The binder covers a surface made of a glycine-rich loop, the loops beside it, and a helical stretch where hydrophobic and charged side chains mix. That surface belongs to the target, a TIGR01244 family phosphatase from Pseudomonadota.

Target sequence: MDIRRLTATLSVAPQVQAEDMAELAALGFKTVICNRPDGEDAGQPSADAVRDAALAAGLAYHHQPVISGGVTEDDGVAFGELMSQVEKPVLAYCRTGTRCTALWAISQAESQPAQDILDTALEAGYQLEGLRPLLQRRAGR

The starting design is a helical minibinder of 79 residues: DIEEKIYEMYLEFYEKNKDKISEELLEKIYEVMMKMLKRFEKRGYSEKKKYKMLKSQFYSLFEAAEHGLFDSFVEIFFD

Computed backbone of the complex, before any changes:
């Protein structure tokens, strides 16, 4: 399992398996968020299968799918809203973790400088420089 | 019909911004927009939803292109 810490309250990862949920609970996570639609790749576990395992391990689970190529600013706002409502720390996952990190970045644009957001993402292994203009524009809202 | 609306949007942005963005890059933006449309159609989105999402994403694609960040932006969102 490839867990990448963004903040004190949020980590991201590539696709996780139902078998990973007990380990996530043991590591102290409270909530799992899936940003991946079902059926993207062959052999991908369904969100429901991962949800069932998460609940069995005592984790909350939310499915907030965002399709590849279809990430919008509204999706980022919705991700930030969900983060405000759930018990932390959170593990969010998609195919590679990139969508989750982009959603988080958008959610942060009005509360911290774009450079700090991009540096945080890069430290976790995600190069999001392409989002800089969007983050800067949202910061001026 | 949706493809015609996308092309009209592309032409409008082209005329307003041809001095800021190379013709090659504007063509790439159009290609990405059509790829997004196909993904939305595969997911069964309504025509209204497809247009709203494509319009929003076009602004972001154009913005990234204007700053020389088009390839990075596409990699992030087509993960």
């Amino acid at each position: 399992m490839d867990i990448r810490r963004l903040t004190a309250t949020l980590s991201v990862a590539p696709q996780v398996q139902a078998e990973d949920m007990a380990e996530l609970a043991a590591l102290g996570f409270k909530t799992v968020i899936c940003n991946r639609p079902d059926g993207e790749d062959a052999g991908q576990p369904s969100a429901d299968a991962v949800r069932d395992a998460a609940l069995a391990a005592g984790l909350a689970y939310h499915h907030q799918p965002v399709i590849s190529g279809g990430v919008t600013e509204d999706d980022g706002v919705a991700f930030g809203e969900l983060m405000s409502q759930v018990e932390k720390p959170v593990l969010a996952y998609c195919r590679t973790g990139t969508r989750c990190t982009a959603l988080w970045a958008i959610s942060q644009a009005e509360s911290q400088p774009a450079q700090d957001i991009l540096d945080t993402a890069l430290e976790a292994g995600y190069q999001l420089e392409g989002l800089r203009p969007l983050l800067q524009r949202r910061a001026g809202r | 019909d949706i493809e015609e609306k996308i092309y009209e949007m592309y032409l409008e942005f082209y005329e307003k911004n041809k001095d800021k963005i190379s013709e090659e890059l504007l063509e790439k933006i159009y290609e990405v927009m059509m790829k997004m449309l196909k993904r939305f159609e595969k997911r069964g989105y309504s025509e209204k939803k497809k247009y709203k999402m494509l319009k929003s994403q076009f602004y972001s694609l154009f913005e990234a292109a204007e700053h020389g960040l088009f390839d990075s932006f596409v990699e992030i969102f087509f993960d």

Every structure and every change in binding described here is computed, and none is measured. Each candidate makes one or more substitutions in the binder and is compared with the running best, initially the starting design.

## Glutamate at 56

What does S56E, in binder helix 3, do to predicted binding?

The candidate ranks about level with the start and is not kept. S56 has no stable contact with the target. The glutamate reaches toward target D74, a like charge, and finds no favorable partner.

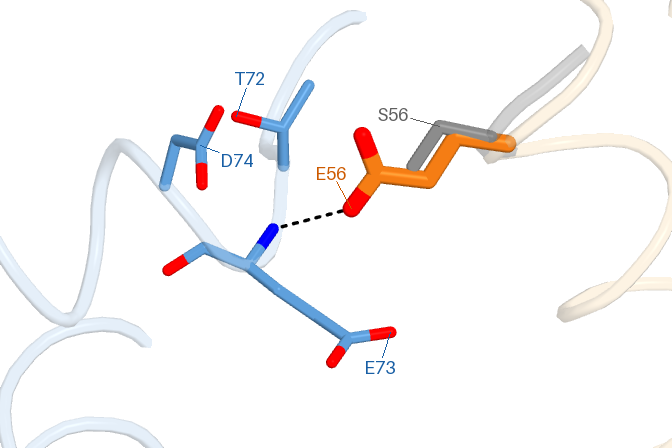
S56E near target T72, E73 and D74, with the old side chain gray, the new one orange and target residues blue. In every panel, a dashed line is a polar contact in that particular model; a bond that most other predictions lack is treated as absent in the text.

## Asparagine at 60

How does S60N, one turn along helix 3, fare?

It is a better predicted binder and becomes the running best. The serine only grazes target E73, L134 and R137, whereas the asparagine hydrogen-bonds to R137. The longer side chain probably helps by bringing an acceptor within reach of the arginine. Binder R43 also gains contact with target P37.

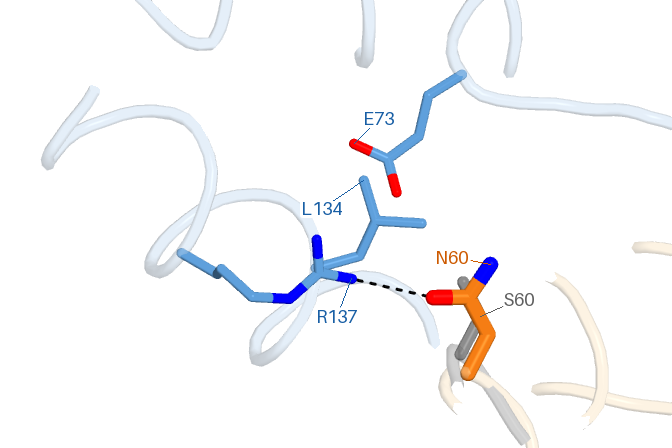
S60N with target E73, L134 and R137.

## Isoleucine at 36

What follows from M36I in helix 2?

The ranking hardly moves, so M36 stays. Both hydrophobic side chains rest against target G69, which suggests that either can cover this spot. Binder Q57 adds a hydrogen bond to the G69 backbone, without evident benefit.

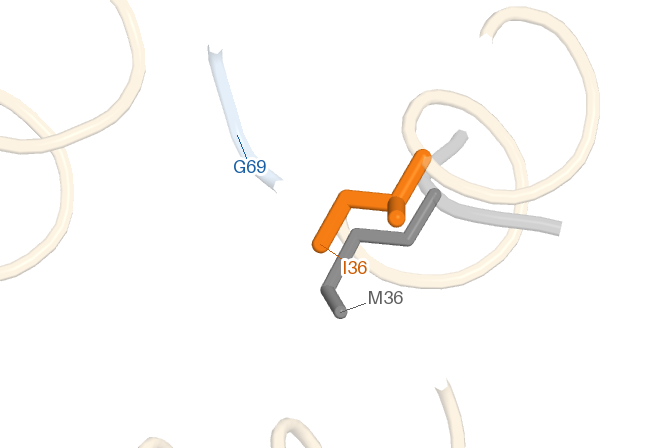
M36I beside target G69.

## Positions 43, 45 and 63

What is the joint effect of R43M in helix 2, Y45D in the following loop and E63R in helix 3?

Predicted binding is about the same, and none is kept. M43 retains the arginine's contact with target I67 but not with P37, and D45 loses the tyrosine's contact with I67. R63 gives up the salt bridge to target R137 and only skims P133. Elsewhere, binder N60 gains contact with target L134, while binder M53 and F73 leave target G70 and L131, respectively. The contacts do not explain why these losses cost so little.

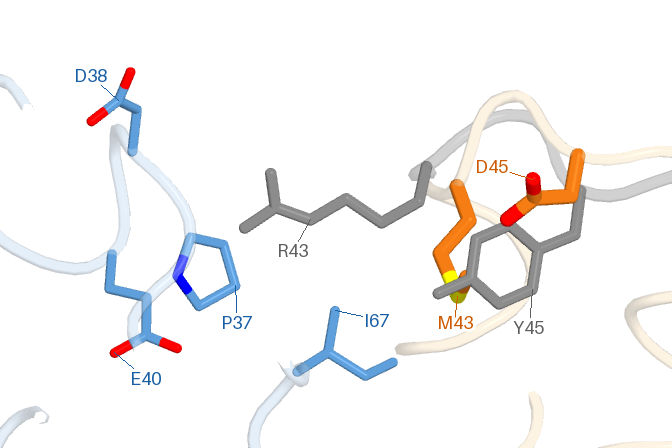
R43M and Y45D with target P37, D38, E40 and I67.

## Glutamine at 63

How does E63Q, which removes a charge from helix 3, compare?

It performs much like the running best in silico, and E63 remains. The glutamine still lies against target P133 and replaces the salt bridge to R137 with a hydrogen bond. A negative charge seems to be optional here.

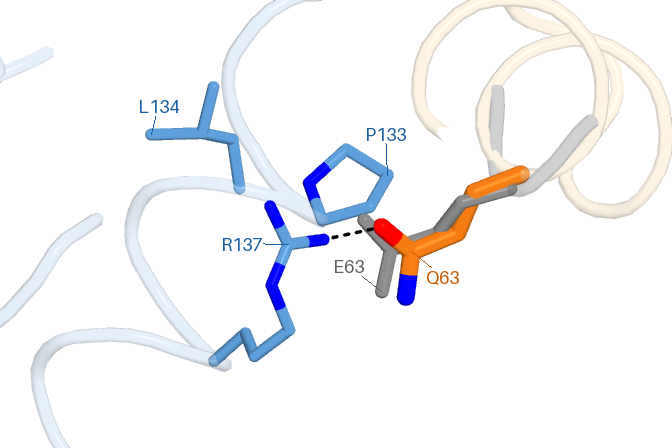
E63Q with target P133, L134 and R137.

## Lysine at 72

Where does S72K, in helix 4, leave the design?

It leaves the ranking essentially unchanged and is dropped. The serine's hydrogen bond to the target G130 backbone gives way to lysine contact with E129, and binder L69 loses touch with both target residues. The gains and losses may simply cancel.

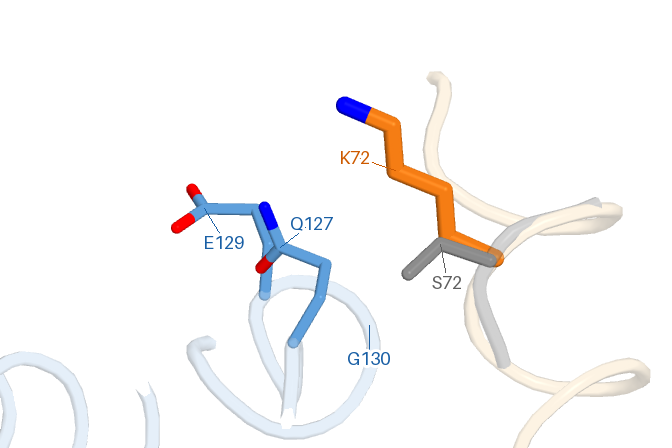
S72K with target Q127, E129 and G130.

## Asparagine at 79

What happens with D79N at the binder's C-terminus?

The candidate is a comparable predicted binder, so D79 stays. Both residues hydrogen-bond to target T96 and sit against T96 and T98. The asparagine variant trades a backbone hydrogen bond to target S68 for one to R99, and also bonds to R95. This polar patch appears to accept an amide as readily as an acid.

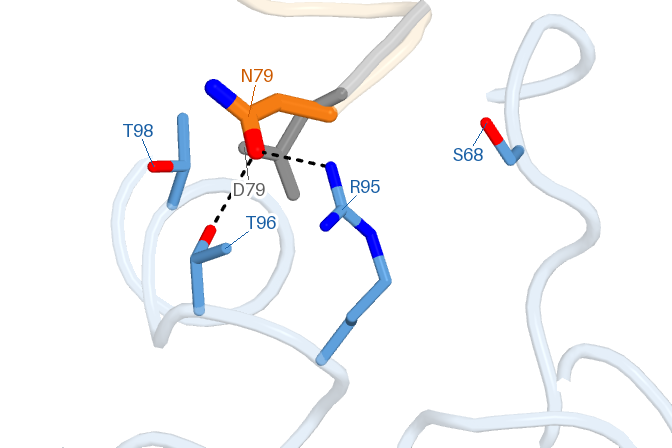
D79N with target S68, R95, T96 and T98.

## Tyrosine at 76

What is the effect of I76Y in helix 4?

The candidate ranks far worse and is discarded. The isoleucine nestles against target L128 and G130, but the variant cannot be placed reliably on the target, so its contacts are unknown. A plausible inference is that a large ring with a polar tip does not fit this hydrophobic site.

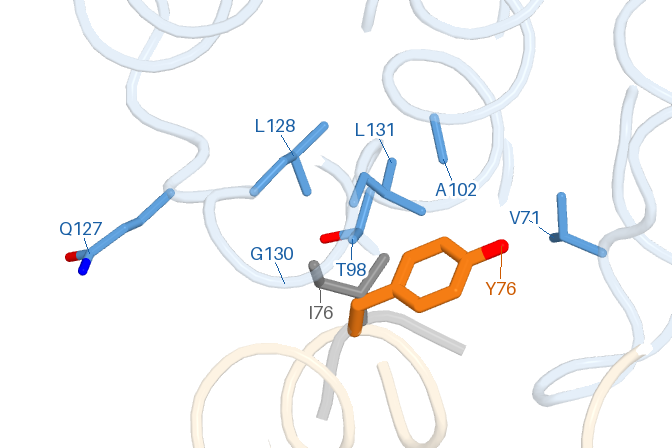
I76Y with target V71, T98, A102, L128, G130 and L131.

## Isoleucine at 78

How does the design respond to F78I, at the end of helix 4?

It is predicted to bind far worse, and F78 stays. The phenylalanine lies against target G69, while the variant yields no trustworthy bound model. Glycine leaves its backbone exposed, and a flat ring may cover it better than a branched side chain, though this contact alone hardly explains so large a drop.

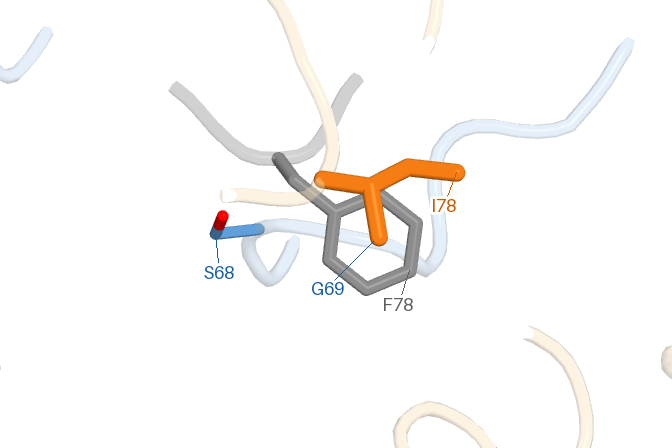
F78I laid onto the earlier design's pose, with target S68 and G69.

## Leucine at 40

What comes of F40L in helix 2?

There is little change in predicted binding, and it is not adopted. The phenylalanine meets target I67 and G70, whereas leucine only brushes I67, and binder M53 also loses G70. Two new interactions may compensate: a hydrogen bond from binder Q57 to the target G69 backbone, and a salt bridge from binder D79 to target R99.

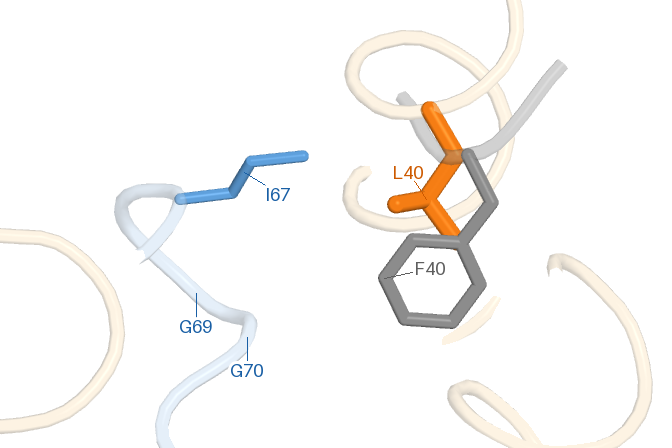
F40L with target I67, G69 and G70.

## Positions 43, 76 and 79

How do R43K in helix 2, I76Y in helix 4 and the terminal D79Y fare together?

The candidate underperforms by a wide margin in silico and is set aside. No dependable complex emerges to show what becomes of the contacts of R43 with target P37 and I67, I76 with L128 and G130, or D79 with S68, T96 and T98. I76Y causes a large drop by itself and could account for this one, so the other two cannot be judged.

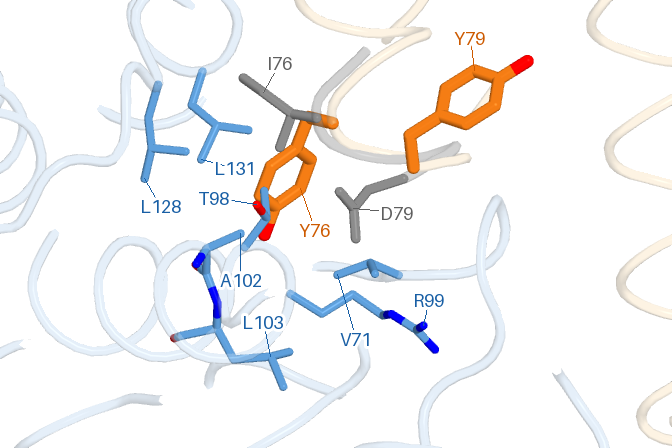
I76Y and D79Y laid onto the earlier design's pose, with target V71, T98, R99, A102, L128 and L131.

## Glutamate at 56, with N60

What does S56E do now that N60 sits one helical turn away?

This time it ranks better and joins the running best. Where serine makes no lasting contact, the glutamate leans on target T72 and accepts a hydrogen bond from the E73 backbone, apparently outweighing the nearby like charge of E73. The binder differs from the earlier attempt only by N60, which may favor this placement, although variation between predictions could also contribute.

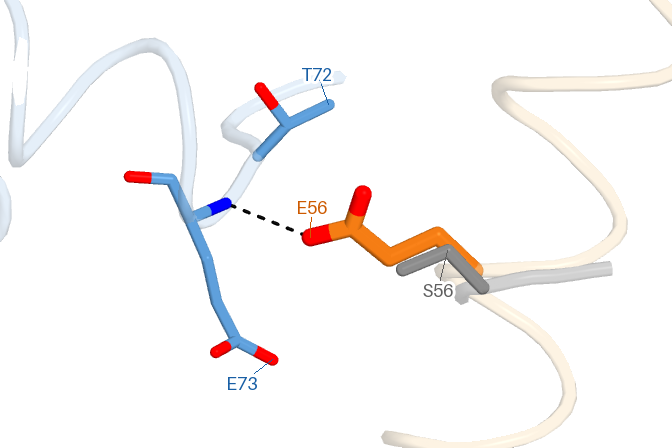
S56E with target T72 and E73.

## Positions 43, 57 and 63

What results from combining R43A in helix 2 with Q57K and E63A in helix 3?

This is a poorer predicted binder, and it goes no further. A43 loses the hydrogen bond to the target D38 backbone and most contact with I67. A63 loses the salt bridge to target R137 and scarcely reaches P133. K57 preserves the bond to the target V71 backbone and adds contact with G70, while binder N60 gains a bond to target E73. The two alanines may leave too much surface uncovered, but no substitution is isolated.

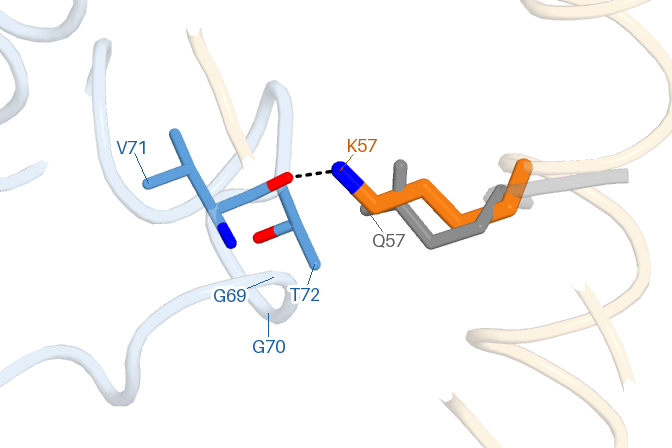
Q57K with target G69, G70, V71 and T72.

## Leucine at 77

How does F77L, in helix 4, affect the design?

It outperforms the running best in silico and is carried forward. The backbone-to-backbone hydrogen bond with target G69 persists, while side-chain contact shifts from target V71 and L131 to G69. Binder K52 gains a salt bridge to target D74, and the binder D79 backbone bonds to target R99, though binder L69 loses target G130. The smaller side chain may let the binder settle more comfortably.

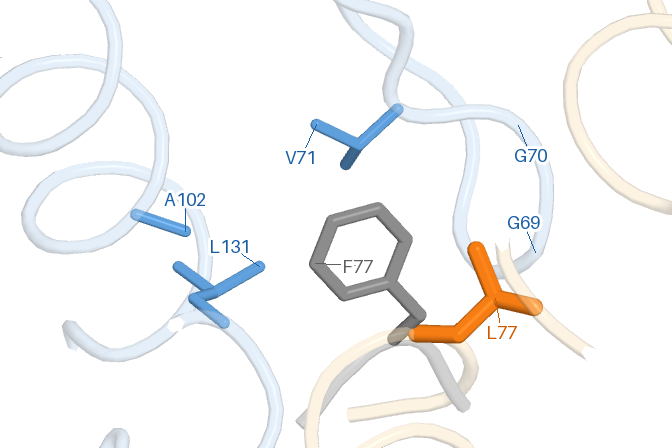
F77L with target G69, G70, V71, A102 and L131.

## Glutamate at 48

What does the charge reversal K48E do in helix 3?

It makes no clear difference to the ranking, and K48 stays. Neither side chain has a stable contact with the target, so the charge probably matters little to the interface.

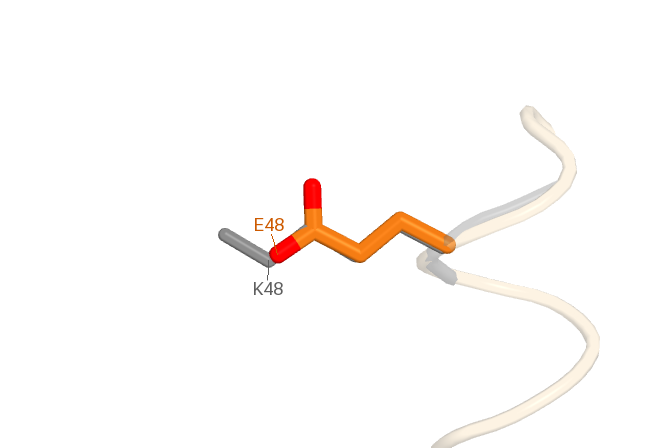
K48E, with no target residue close enough to be drawn.

## Positions 40, 69 and 73

How does F40Y in helix 2 fare alongside L69K and F73L in helix 4?

The candidate is predicted to bind better, and all three enter the running best. Y40 keeps contact with target I67 and G70, adds G69, and hydrogen-bonds to the G69 backbone, a natural use for its hydroxyl. K69 turns the leucine's contact with target E129 into a salt bridge and still touches P133, despite the like charge of R132 nearby. L73 keeps target G130 but loses L131.

Also lost are the salt bridge from binder K52 to target D74 and the contacts of binder I76 with L131 and L77 with G69. The new polar interactions could explain the gain, but the credit belongs to the set.

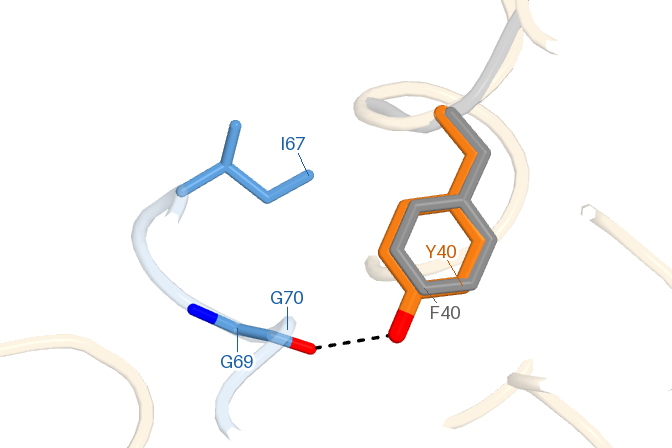
F40Y with target I67, G69 and G70.

## Positions 56, 59 and 78

What happens when E56H and Y59Q in helix 3 accompany F78L in helix 4?

The result is a far poorer predicted binder, and none is retained. Beforehand, E56 engages target T72 and E73, Y59 has no stable contact, and F78 covers target G69 while its backbone bonds to S68. The variant's placement is too uncertain to interpret. Losing the ring at 78 is a suspect, given F78I, but the other substitutions may contribute.

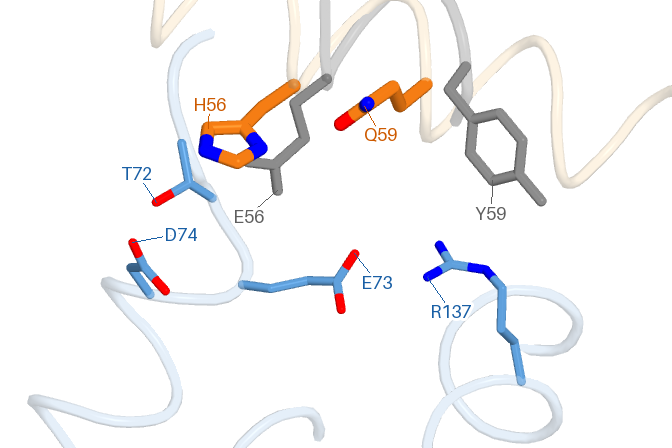
E56H and Y59Q laid onto the earlier design's pose, with target T72, E73, D74 and R137.

## Leucine at 59

What is the effect of Y59L in helix 3?

The candidate ranks on a par with the running best, so Y59 remains. Neither residue holds a contact with the target, which suggests that the interface does not rely on this ring.

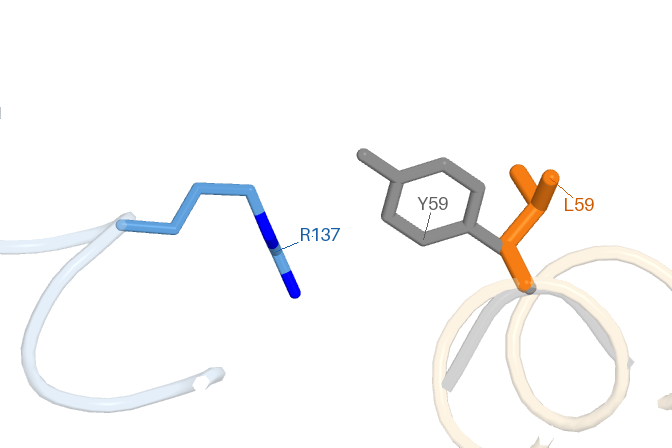
Y59L near target R137.

## What this target wants

The best design overall carries F40Y, S56E, S60N, L69K, F73L and F77L. It ranks far better than the start, and its interface is predicted with confidence.

Final sequence: DIEEKIYEMYLEFYEKNKDKISEELLEKIYEVMMKMLKRYEKRGYSEKKKYKMLKEQFYNLFEAAEHGKFDSLVEILFD

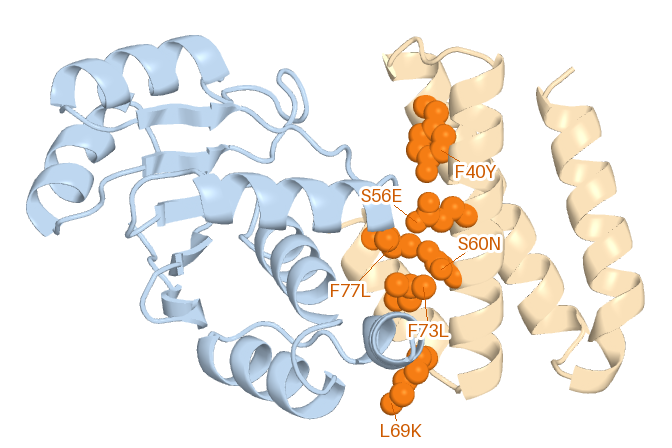
The whole final complex, with the target pale blue, the binder pale orange and side chains that differ from the start as orange spheres.

Along the target loop from I67 to T72, the predictions favor covering the exposed backbone and hydrogen-bonding to it. Binder Y40 and F78 supply rings against G69, while R39, Y40, Q57 and the backbones of L77 and F78 supply the bonds. Beside that loop, glutamate at binder position 56 is favored when N60 is present.

Near target L128 and G130, they favor aliphatic side chains of moderate size: binder I76, nearby L77 and, as part of a set, L73. The charged rim suits polar partners, with binder N60 and E63 facing target R137, K69 facing E129, and D79 facing R95 and T96. Neutral amides do about as well at 63 and 79, and binder positions 48 and 59 tolerate the single substitutions tried.

The predictions weigh most heavily against tyrosine at binder position 76 and against replacing the ring at 78 with a branched aliphatic side chain. They also disfavor the combination of alanines at 43 and 63 with lysine at 57.